# Mutating a minibinder against a DUF3136 protein

The target is a DUF3136 domain-containing protein from Cyanophyceae.

Target sequence: MSVPSNQRPTADRSRDLPDLDEHYGSYCRAMRMLVREGKSLKTVQQTVCWQQLARLHDCRPARYQEPDALYLRLCREGGAAGGAAAKR

Starting minibinder: NEKKKIKEKLKKLIKIEKKIKKIIKKNGPLSREEYKELFKEYLEAIDLAEDLYDLIERKREEDEEEEEEELEEIRELVRKIFISFQKELPEFFQ

In silico complex, binder last:
Amino acid sequence: MSVPSNQRPTADRSRDLPDLDEHYGSYCRAMRMLVREGKSLKTVQQTVCWQQLARLHDCRPARYQEPDALYLRLCREGGAAGGAAAKR
Amino acid sequence: NEKKKIKEKLKKLIKIEKKIKKIIKKNGPLSREEYKELFKEYLEAIDLAEDLYDLIERKREEDEEEEEEELEEIRELVRKIFISFQKELPEFFQ
Repeated sequence: MSVPSNQRPTADRSRDLPDLDEHYGSYCRAMRMLVREGKSLKTVQQTVCWQQLARLHDCRPARYQEPDALYLRLCREGGAAGGAAAKR
Repeated sequence: NEKKKIKEKLKKLIKIEKKIKKIIKKNGPLSREEYKELFKEYLEAIDLAEDLYDLIERKREEDEEEEEEELEEIRELVRKIFISFQKELPEFFQ
């Protein structure tokens, strides 16, 4: 009827936050592993963890970080080639 | 001892890969129960892959020369499985 939104599997109530937080942690770790493997942003954007992180952010943007911002943060933590050694 | 842990976790990850391949090999849309199982197995696979990376890195620090080739082969297999799940499964998740 209205504009199709992201899928809502009928449970339109809040899900259990501990489960969502646990899943969020898993997806963040998956993205970290992809970044450490040197995968490009284009490749990471087409992965399960990106898809799920985007969905979590859409549901609770104040609680779950946007995937773009998370990717950039993880790249900085990984010490992008050459730069990280100089940072203190 | 730690090499035993690595092989046990690798065996579990390979079993998960087989389960996931069976789930997605079926024609047609996945049932609600199949989605739940796929989701559960995927999340467990992330944990196993991370554990395996950590264990392999730790083992390399102990004895780099004699087991390096075997550890690298295991690391590469874990990488292939993990990357495969990330890239090939998005169309099956909701």

Every structure and binding outcome described here comes from computation, not from experiment.

## Trial 1: Phe85Tyr + Pro90Ala

Phe85Tyr + Pro90Ala, in binder helix 3, scores below the starting design. Tyr85 loses the phenylalanine's glancing contact with target Val48. Ala90, like the proline, lies against target Thr47 and Val48 and hydrogen-bonds through its backbone to Gln51. With contacts both gained and lost elsewhere, the drop has no clear explanation.

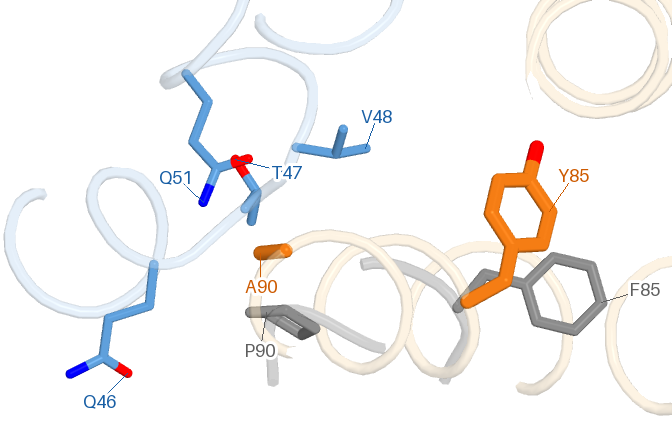
Phe85Tyr + Pro90Ala near target Gln46, Thr47, Val48 and Gln51, with old side chains gray, new ones orange and target residues blue. In every panel, a dashed line is a polar contact in that particular model; the text goes by what most predictions agree on, which may be fewer bonds.

## Trial 2: Gln86Lys

Gln86Lys is predicted to destabilize the complex severely. The helix 3 glutamine nestles among target Leu34, Thr47 and Cys49, hydrogen-bonding to the Cys49 backbone while its own backbone pairs with that of Val48. With lysine, the binder cannot be placed reliably. A positive side chain unable to accept hydrogen bonds probably suits this stretch of target backbone poorly.

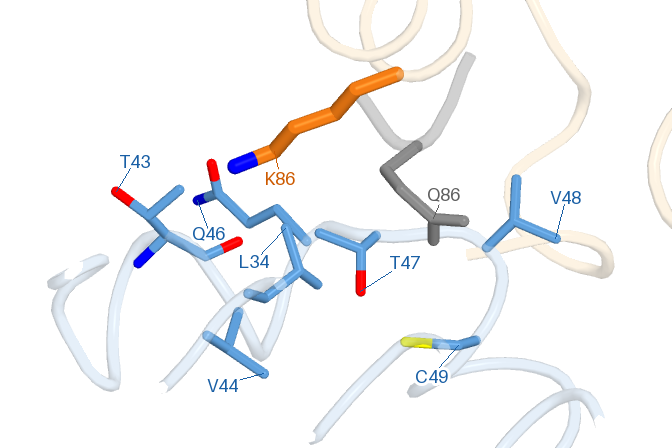
Gln86Lys, overlaid on the earlier pose, near target Leu34, Thr47, Val48 and Cys49.

## Trial 3: Glu50Ile

Glu50Ile, in helix 2, is far inferior by the score. Isoleucine still touches target Arg29 and Met33 but cannot make the glutamate's salt bridge to Arg29. Binder Ile46 also loses target Ser26, and binder Tyr53 its hydrogen bond to target Glu37. Nonpolar contact alone seems a poor substitute for the charge pair.

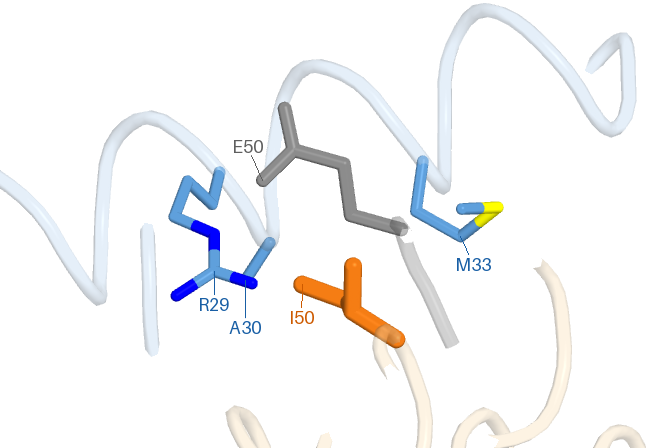
Glu50Ile beside target Arg29, Ala30 and Met33.

## Trial 4: Arg75Lys + Gln94Phe

Arg75Lys + Gln94Phe scores far below the starting design. Arg75, in helix 3, forms a salt bridge with target Glu37, while the terminal Gln94 only grazes target Arg55. The mutant's placement is uncertain. Lysine keeps the charge but may lack arginine's reach, although either mutation could be responsible.

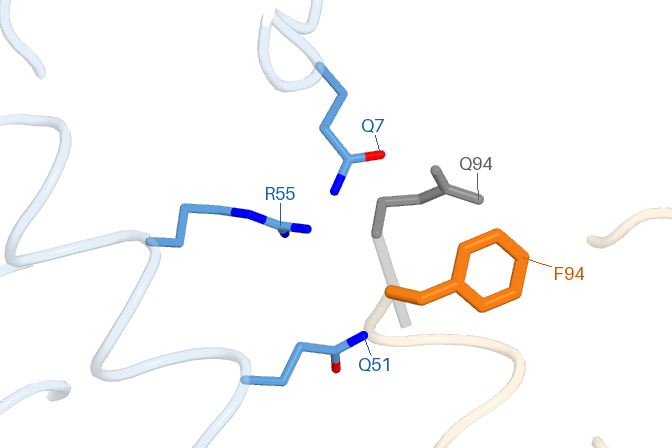
Gln94Phe, overlaid on the earlier pose, near target Gln7, Gln51 and Arg55.

## Trial 5: Glu57Asp + Phe85Leu

Glu57Asp + Phe85Leu is predicted to be harmless, but is not kept. Shortening Glu57 in helix 2 removes a faint contact with target Arg36, and Leu85 brushes target Val48 as the phenylalanine does. Both positions appear peripheral.

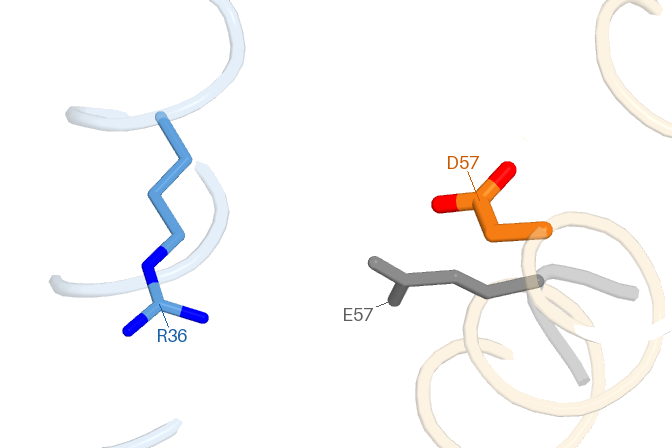
Glu57Asp with target Arg36.

## Trial 6: Arg75His + Phe82Trp

Together, Arg75His + Phe82Trp are predicted to be very harmful. The shorter, mostly neutral histidine loses the salt bridge to target Glu37. Further along helix 3, Phe82 covers a hydrophobic patch of target Ala30, Met33 and Leu34, whereas the bulkier tryptophan misses Leu34. Either loss could matter.

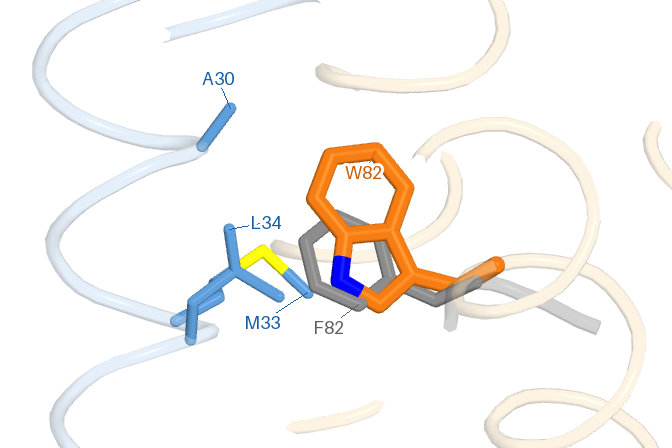
Phe82Trp with target Ala30, Met33 and Leu34.

## Trial 7: Lys87Pro

With Lys87Pro, the binder scores below the starting design. Lys87 skims target Thr43 and Gln46, while Pro87 makes a backbone hydrogen bond to target Tyr27 in a shifted pose. Helix 2 gains some contacts, but its Tyr42 leaves target Val48, and its Leu43 leaves target His23 and Tyr27. Proline, lacking an amide hydrogen, may distort helix 3.

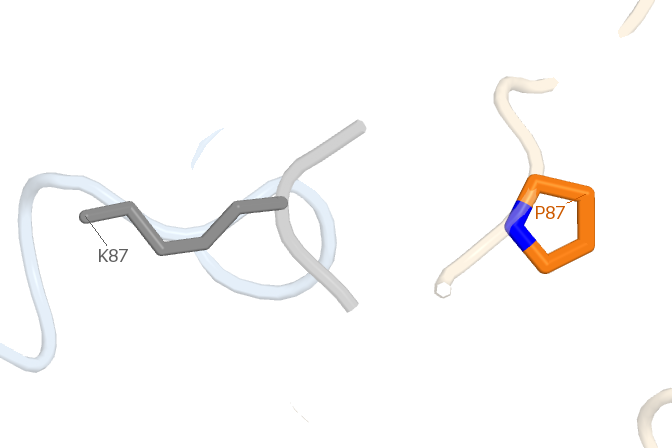
Lys87Pro, with the old binder overlaid on the new pose and no target residue near enough to draw.

## Trial 8: Arg79Asp

Arg79Asp is predicted to destabilize the complex greatly. This helix 3 arginine rests against target Glu37 and forms a salt bridge with it, and the mutant has no dependable binding mode. Repulsion between aspartate and the target's carboxylate is a likely cause.

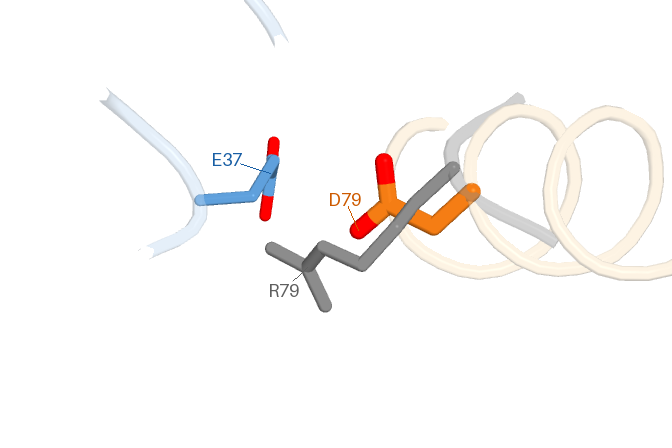
Arg79Asp, overlaid on the earlier pose, beside target Glu37.

## Trial 9: Ile46Leu + Asp47Gln

By the score, Ile46Leu + Asp47Gln is far inferior. In helix 2, Ile46 fits against target Ser26 and Ala30, and Asp47 pairs with the charge of target Arg29. The mutant cannot be positioned with confidence. Altered branching at 46, the missing charge at 47, or both may be to blame.

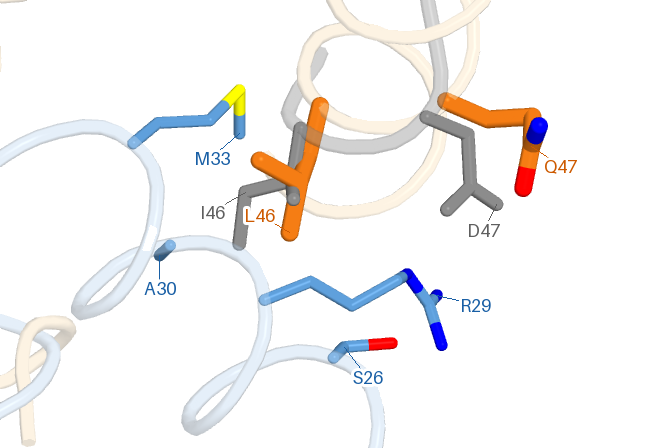
Ile46Leu + Asp47Gln, overlaid on the earlier pose, with target Ser26, Arg29, Ala30 and Met33.

## Trial 10: Leu43Val + Leu89Tyr

Leu43Val + Leu89Tyr scores far below the best design so far. Leu43 in helix 2 meets the rings of target His23 and Tyr27, while Leu89 in helix 3 just reaches target Val48. Valine may be too short, or tyrosine too bulky, but the mutant's modelled complex is too uncertain to tell.

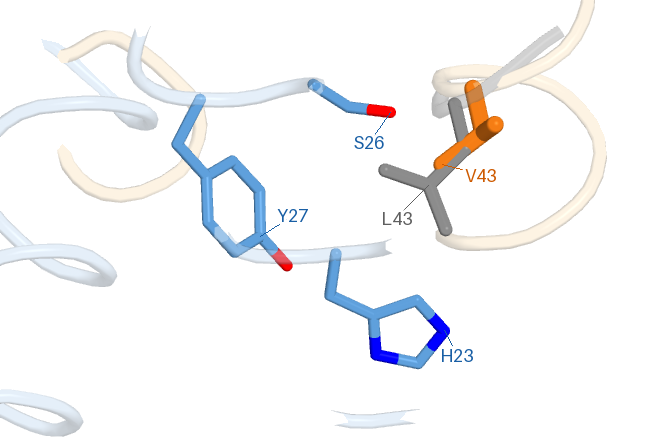
Leu43Val, overlaid on the earlier pose, with target His23, Ser26 and Tyr27.

## Trial 11: Ile46Ala + Tyr53Phe

Ile46Ala + Tyr53Phe, both in helix 2, is predicted to be highly harmful. Alanine removes most of the side chain facing target Ser26 and Ala30. Phenylalanine retains the ring that meets target Met33 but lacks a hydroxyl to bond with Glu37. No trustworthy pose emerges, and this trial cannot separate the two effects.

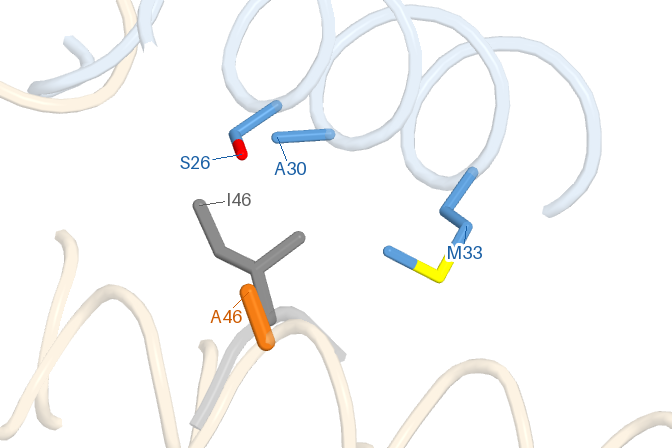
Ile46Ala, overlaid on the earlier pose, with target Ser26, Ala30 and Met33.

## Trial 12: Arg79His

Arg79His scores about level with the starting design and is not adopted. Histidine stays against target Glu37 but trades the salt bridge for a hydrogen bond to target Lys39, while binder Tyr53 loses its bond to Glu37. Position 79 apparently does not need a full positive charge.

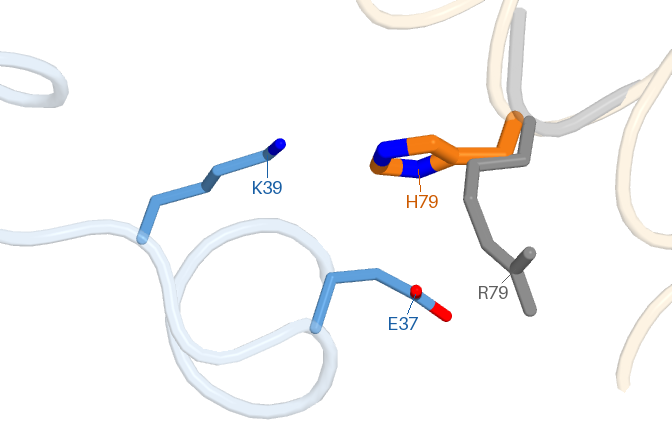
Arg79His with target Glu37 and Lys39.

## Trial 13: Phe39Trp + Gln86Phe

A large destabilization of the complex is predicted for Phe39Trp + Gln86Phe. Phe39 in helix 2 leans on target His23 and Tyr27, where tryptophan needs more room. Phenylalanine at 86 cannot reproduce glutamine's hydrogen bond to the backbone of target Cys49. Either might explain why the mutant finds no convincing pose.

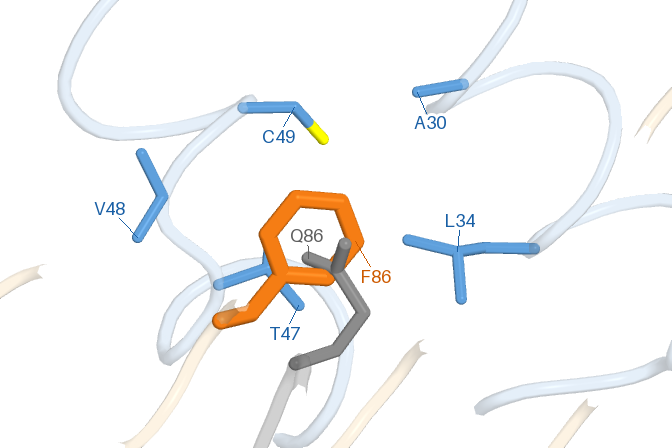
Gln86Phe with target Ala30, Leu34, Thr47, Val48 and Cys49.

## Trial 14: Asp47Pro + Phe93Leu

Asp47Pro + Phe93Leu is inferior by the score. Proline gives up the salt bridge to target Arg29 and may strain helix 2, although that helix gains other contacts. Leu93 preserves the phenylalanine's contact with target Val48, but nearby binder Gln86 and Pro90 lose some of their hold on target Thr47, Cys49 and Gln51. The cost could come from either helix.

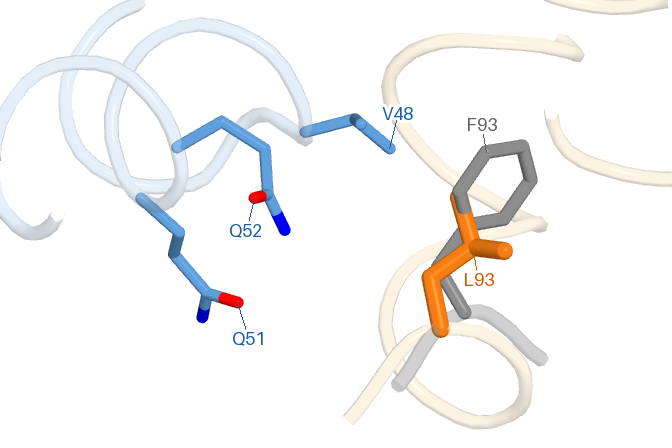
Phe93Leu with target Val48, Gln51 and Gln52.

## Trial 15: Ile46Tyr

Ile46Tyr scores far below the starting design. The binder adopts a different pose, with Tyr46 against target Ala62 and Arg63 instead of Ser26 and Ala30. Those small residues probably let the helices approach closely, leaving room for isoleucine but not a phenol ring.

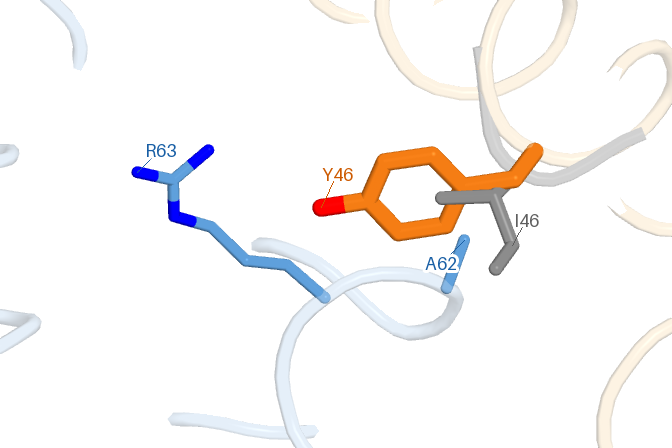
Ile46Tyr near target Ala62 and Arg63, with the old binder overlaid on the new pose.

## Trial 16: Arg79Ser

Arg79Ser is predicted to stabilize the complex, giving a new best design so far. Serine replaces the salt bridge to target Glu37 with a hydrogen bond, and binder Tyr42 gains a bond to the backbone of target Cys49. Since binder Arg75 already pairs with Glu37, a small neutral donor may fit better than arginine or histidine, without aspartate's repulsion.

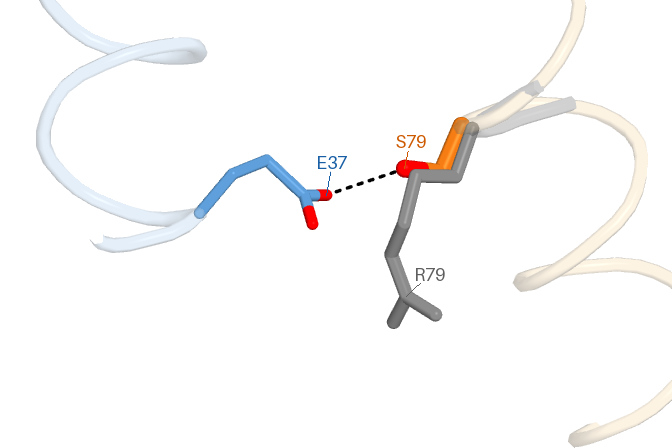
Arg79Ser beside target Glu37.

## Trial 17: Leu43Phe + Lys87Leu

Leu43Phe + Lys87Leu scores above the Arg79Ser design, and both mutations are carried forward. Phe43 keeps leucine's contacts with target His23 and Tyr27 and adds Pro18 and Ser26. In the preceding design Lys87 rests on target Thr43, whereas Leu87 also covers Gln46 and Thr47.

Binder Arg32 gains a salt bridge to target Asp16, and binder Phe39 reaches target Leu17 in the same loop. Broader packing plausibly explains the gain, though neither mutation can be credited alone.

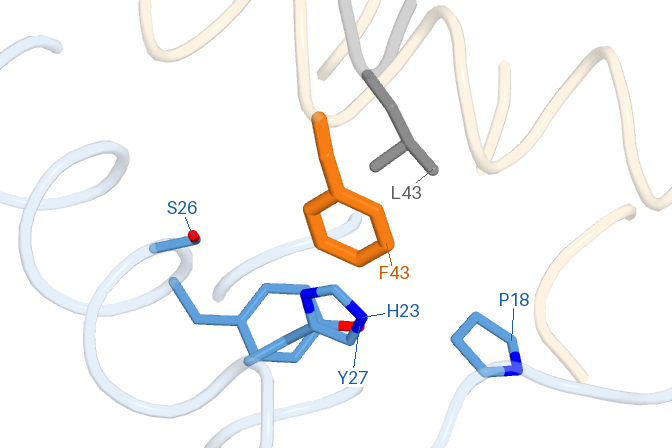
Leu43Phe with target Pro18, His23, Ser26 and Tyr27.

## Trial 18: Tyr53Phe + Gln86Glu

Tyr53Phe + Gln86Glu roughly ties with the best design so far and is not kept. Phe53 remains against target Met33 and Glu37 without the tyrosine's hydrogen bond. Glu86, a hydrogen-bond acceptor shaped like glutamine, retains that residue's contacts and adds a bond to the backbone of target Val48. The binder's contacts with target Asp16 and Leu17 disappear.

Gains and losses may cancel, but the result suggests that Ile46Ala is the costlier mutation in trial 11.

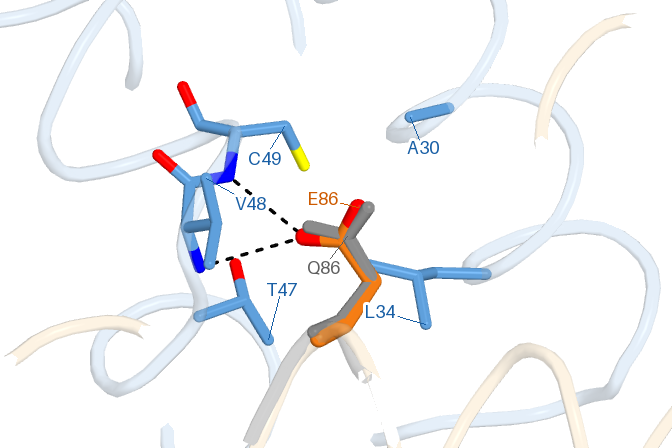
Gln86Glu with target Ala30, Leu34, Thr47, Val48 and Cys49.

## Trial 19: Gln94Asn

Gln94Asn is predicted to be harmless and is not carried forward. In the best design so far, Gln94 lightly touches target Arg15, Leu17 and Gln51. Asparagine hydrogen-bonds to Gln51 and, through its backbone, to Arg15. Such bonds may be worth little at a flexible chain end.

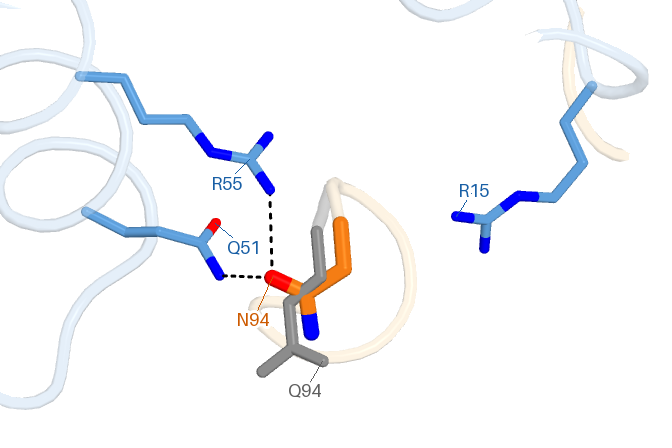
Gln94Asn with target Arg15, Gln51 and Arg55.

## The final design: Leu43Phe + Arg79Ser + Lys87Leu

The overall best design, from trial 17, scores far above the start, and its interface is predicted with confidence.

Final sequence: NEKKKIKEKLKKLIKIEKKIKKIIKKNGPLSREEYKELFKEYFEAIDLAEDLYDLIERKREEDEEEEEEELEEIRELVSKIFISFQLELPEFFQ

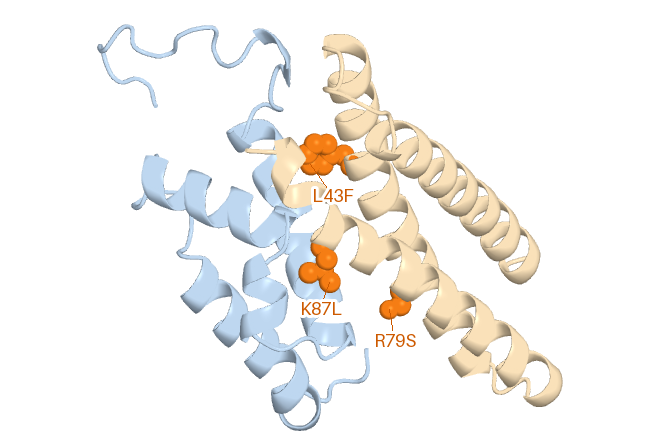
The whole final complex, with the target pale blue, the binder pale orange and the side chains of Leu43Phe + Arg79Ser + Lys87Leu as orange spheres.

## What this target wants from a binder

The predictions favor a closely fitted hydrophobic center on binder helices 2 and 3, with Ile46 against target Ala30 and Phe82 over target Ala30, Met33 and Leu34. They also favor extending it with aromatic Phe43 by target His23 and Tyr27 and aliphatic Leu87 by target Thr43 and Thr47, tested only as a pair.

Around this center, the preferred binder offers acidic Asp47 and Glu50 to target Arg29, and Arg75 with a small, polar Ser79 to target Glu37. Binder position 86 appears to need a hydrogen-bonding partner for the target backbone at Val48 and Cys49: glutamine, or glutamate, which is tolerated alongside Tyr53Phe.

In the binder, the predictions argue against tyrosine at 46, isoleucine at 50, aspartate at 79, lysine at 86 and proline at 87. Replacing Asp47, Arg75 or Phe82, or shrinking residue 43 or 46, also looks risky, although that evidence comes only from paired mutations.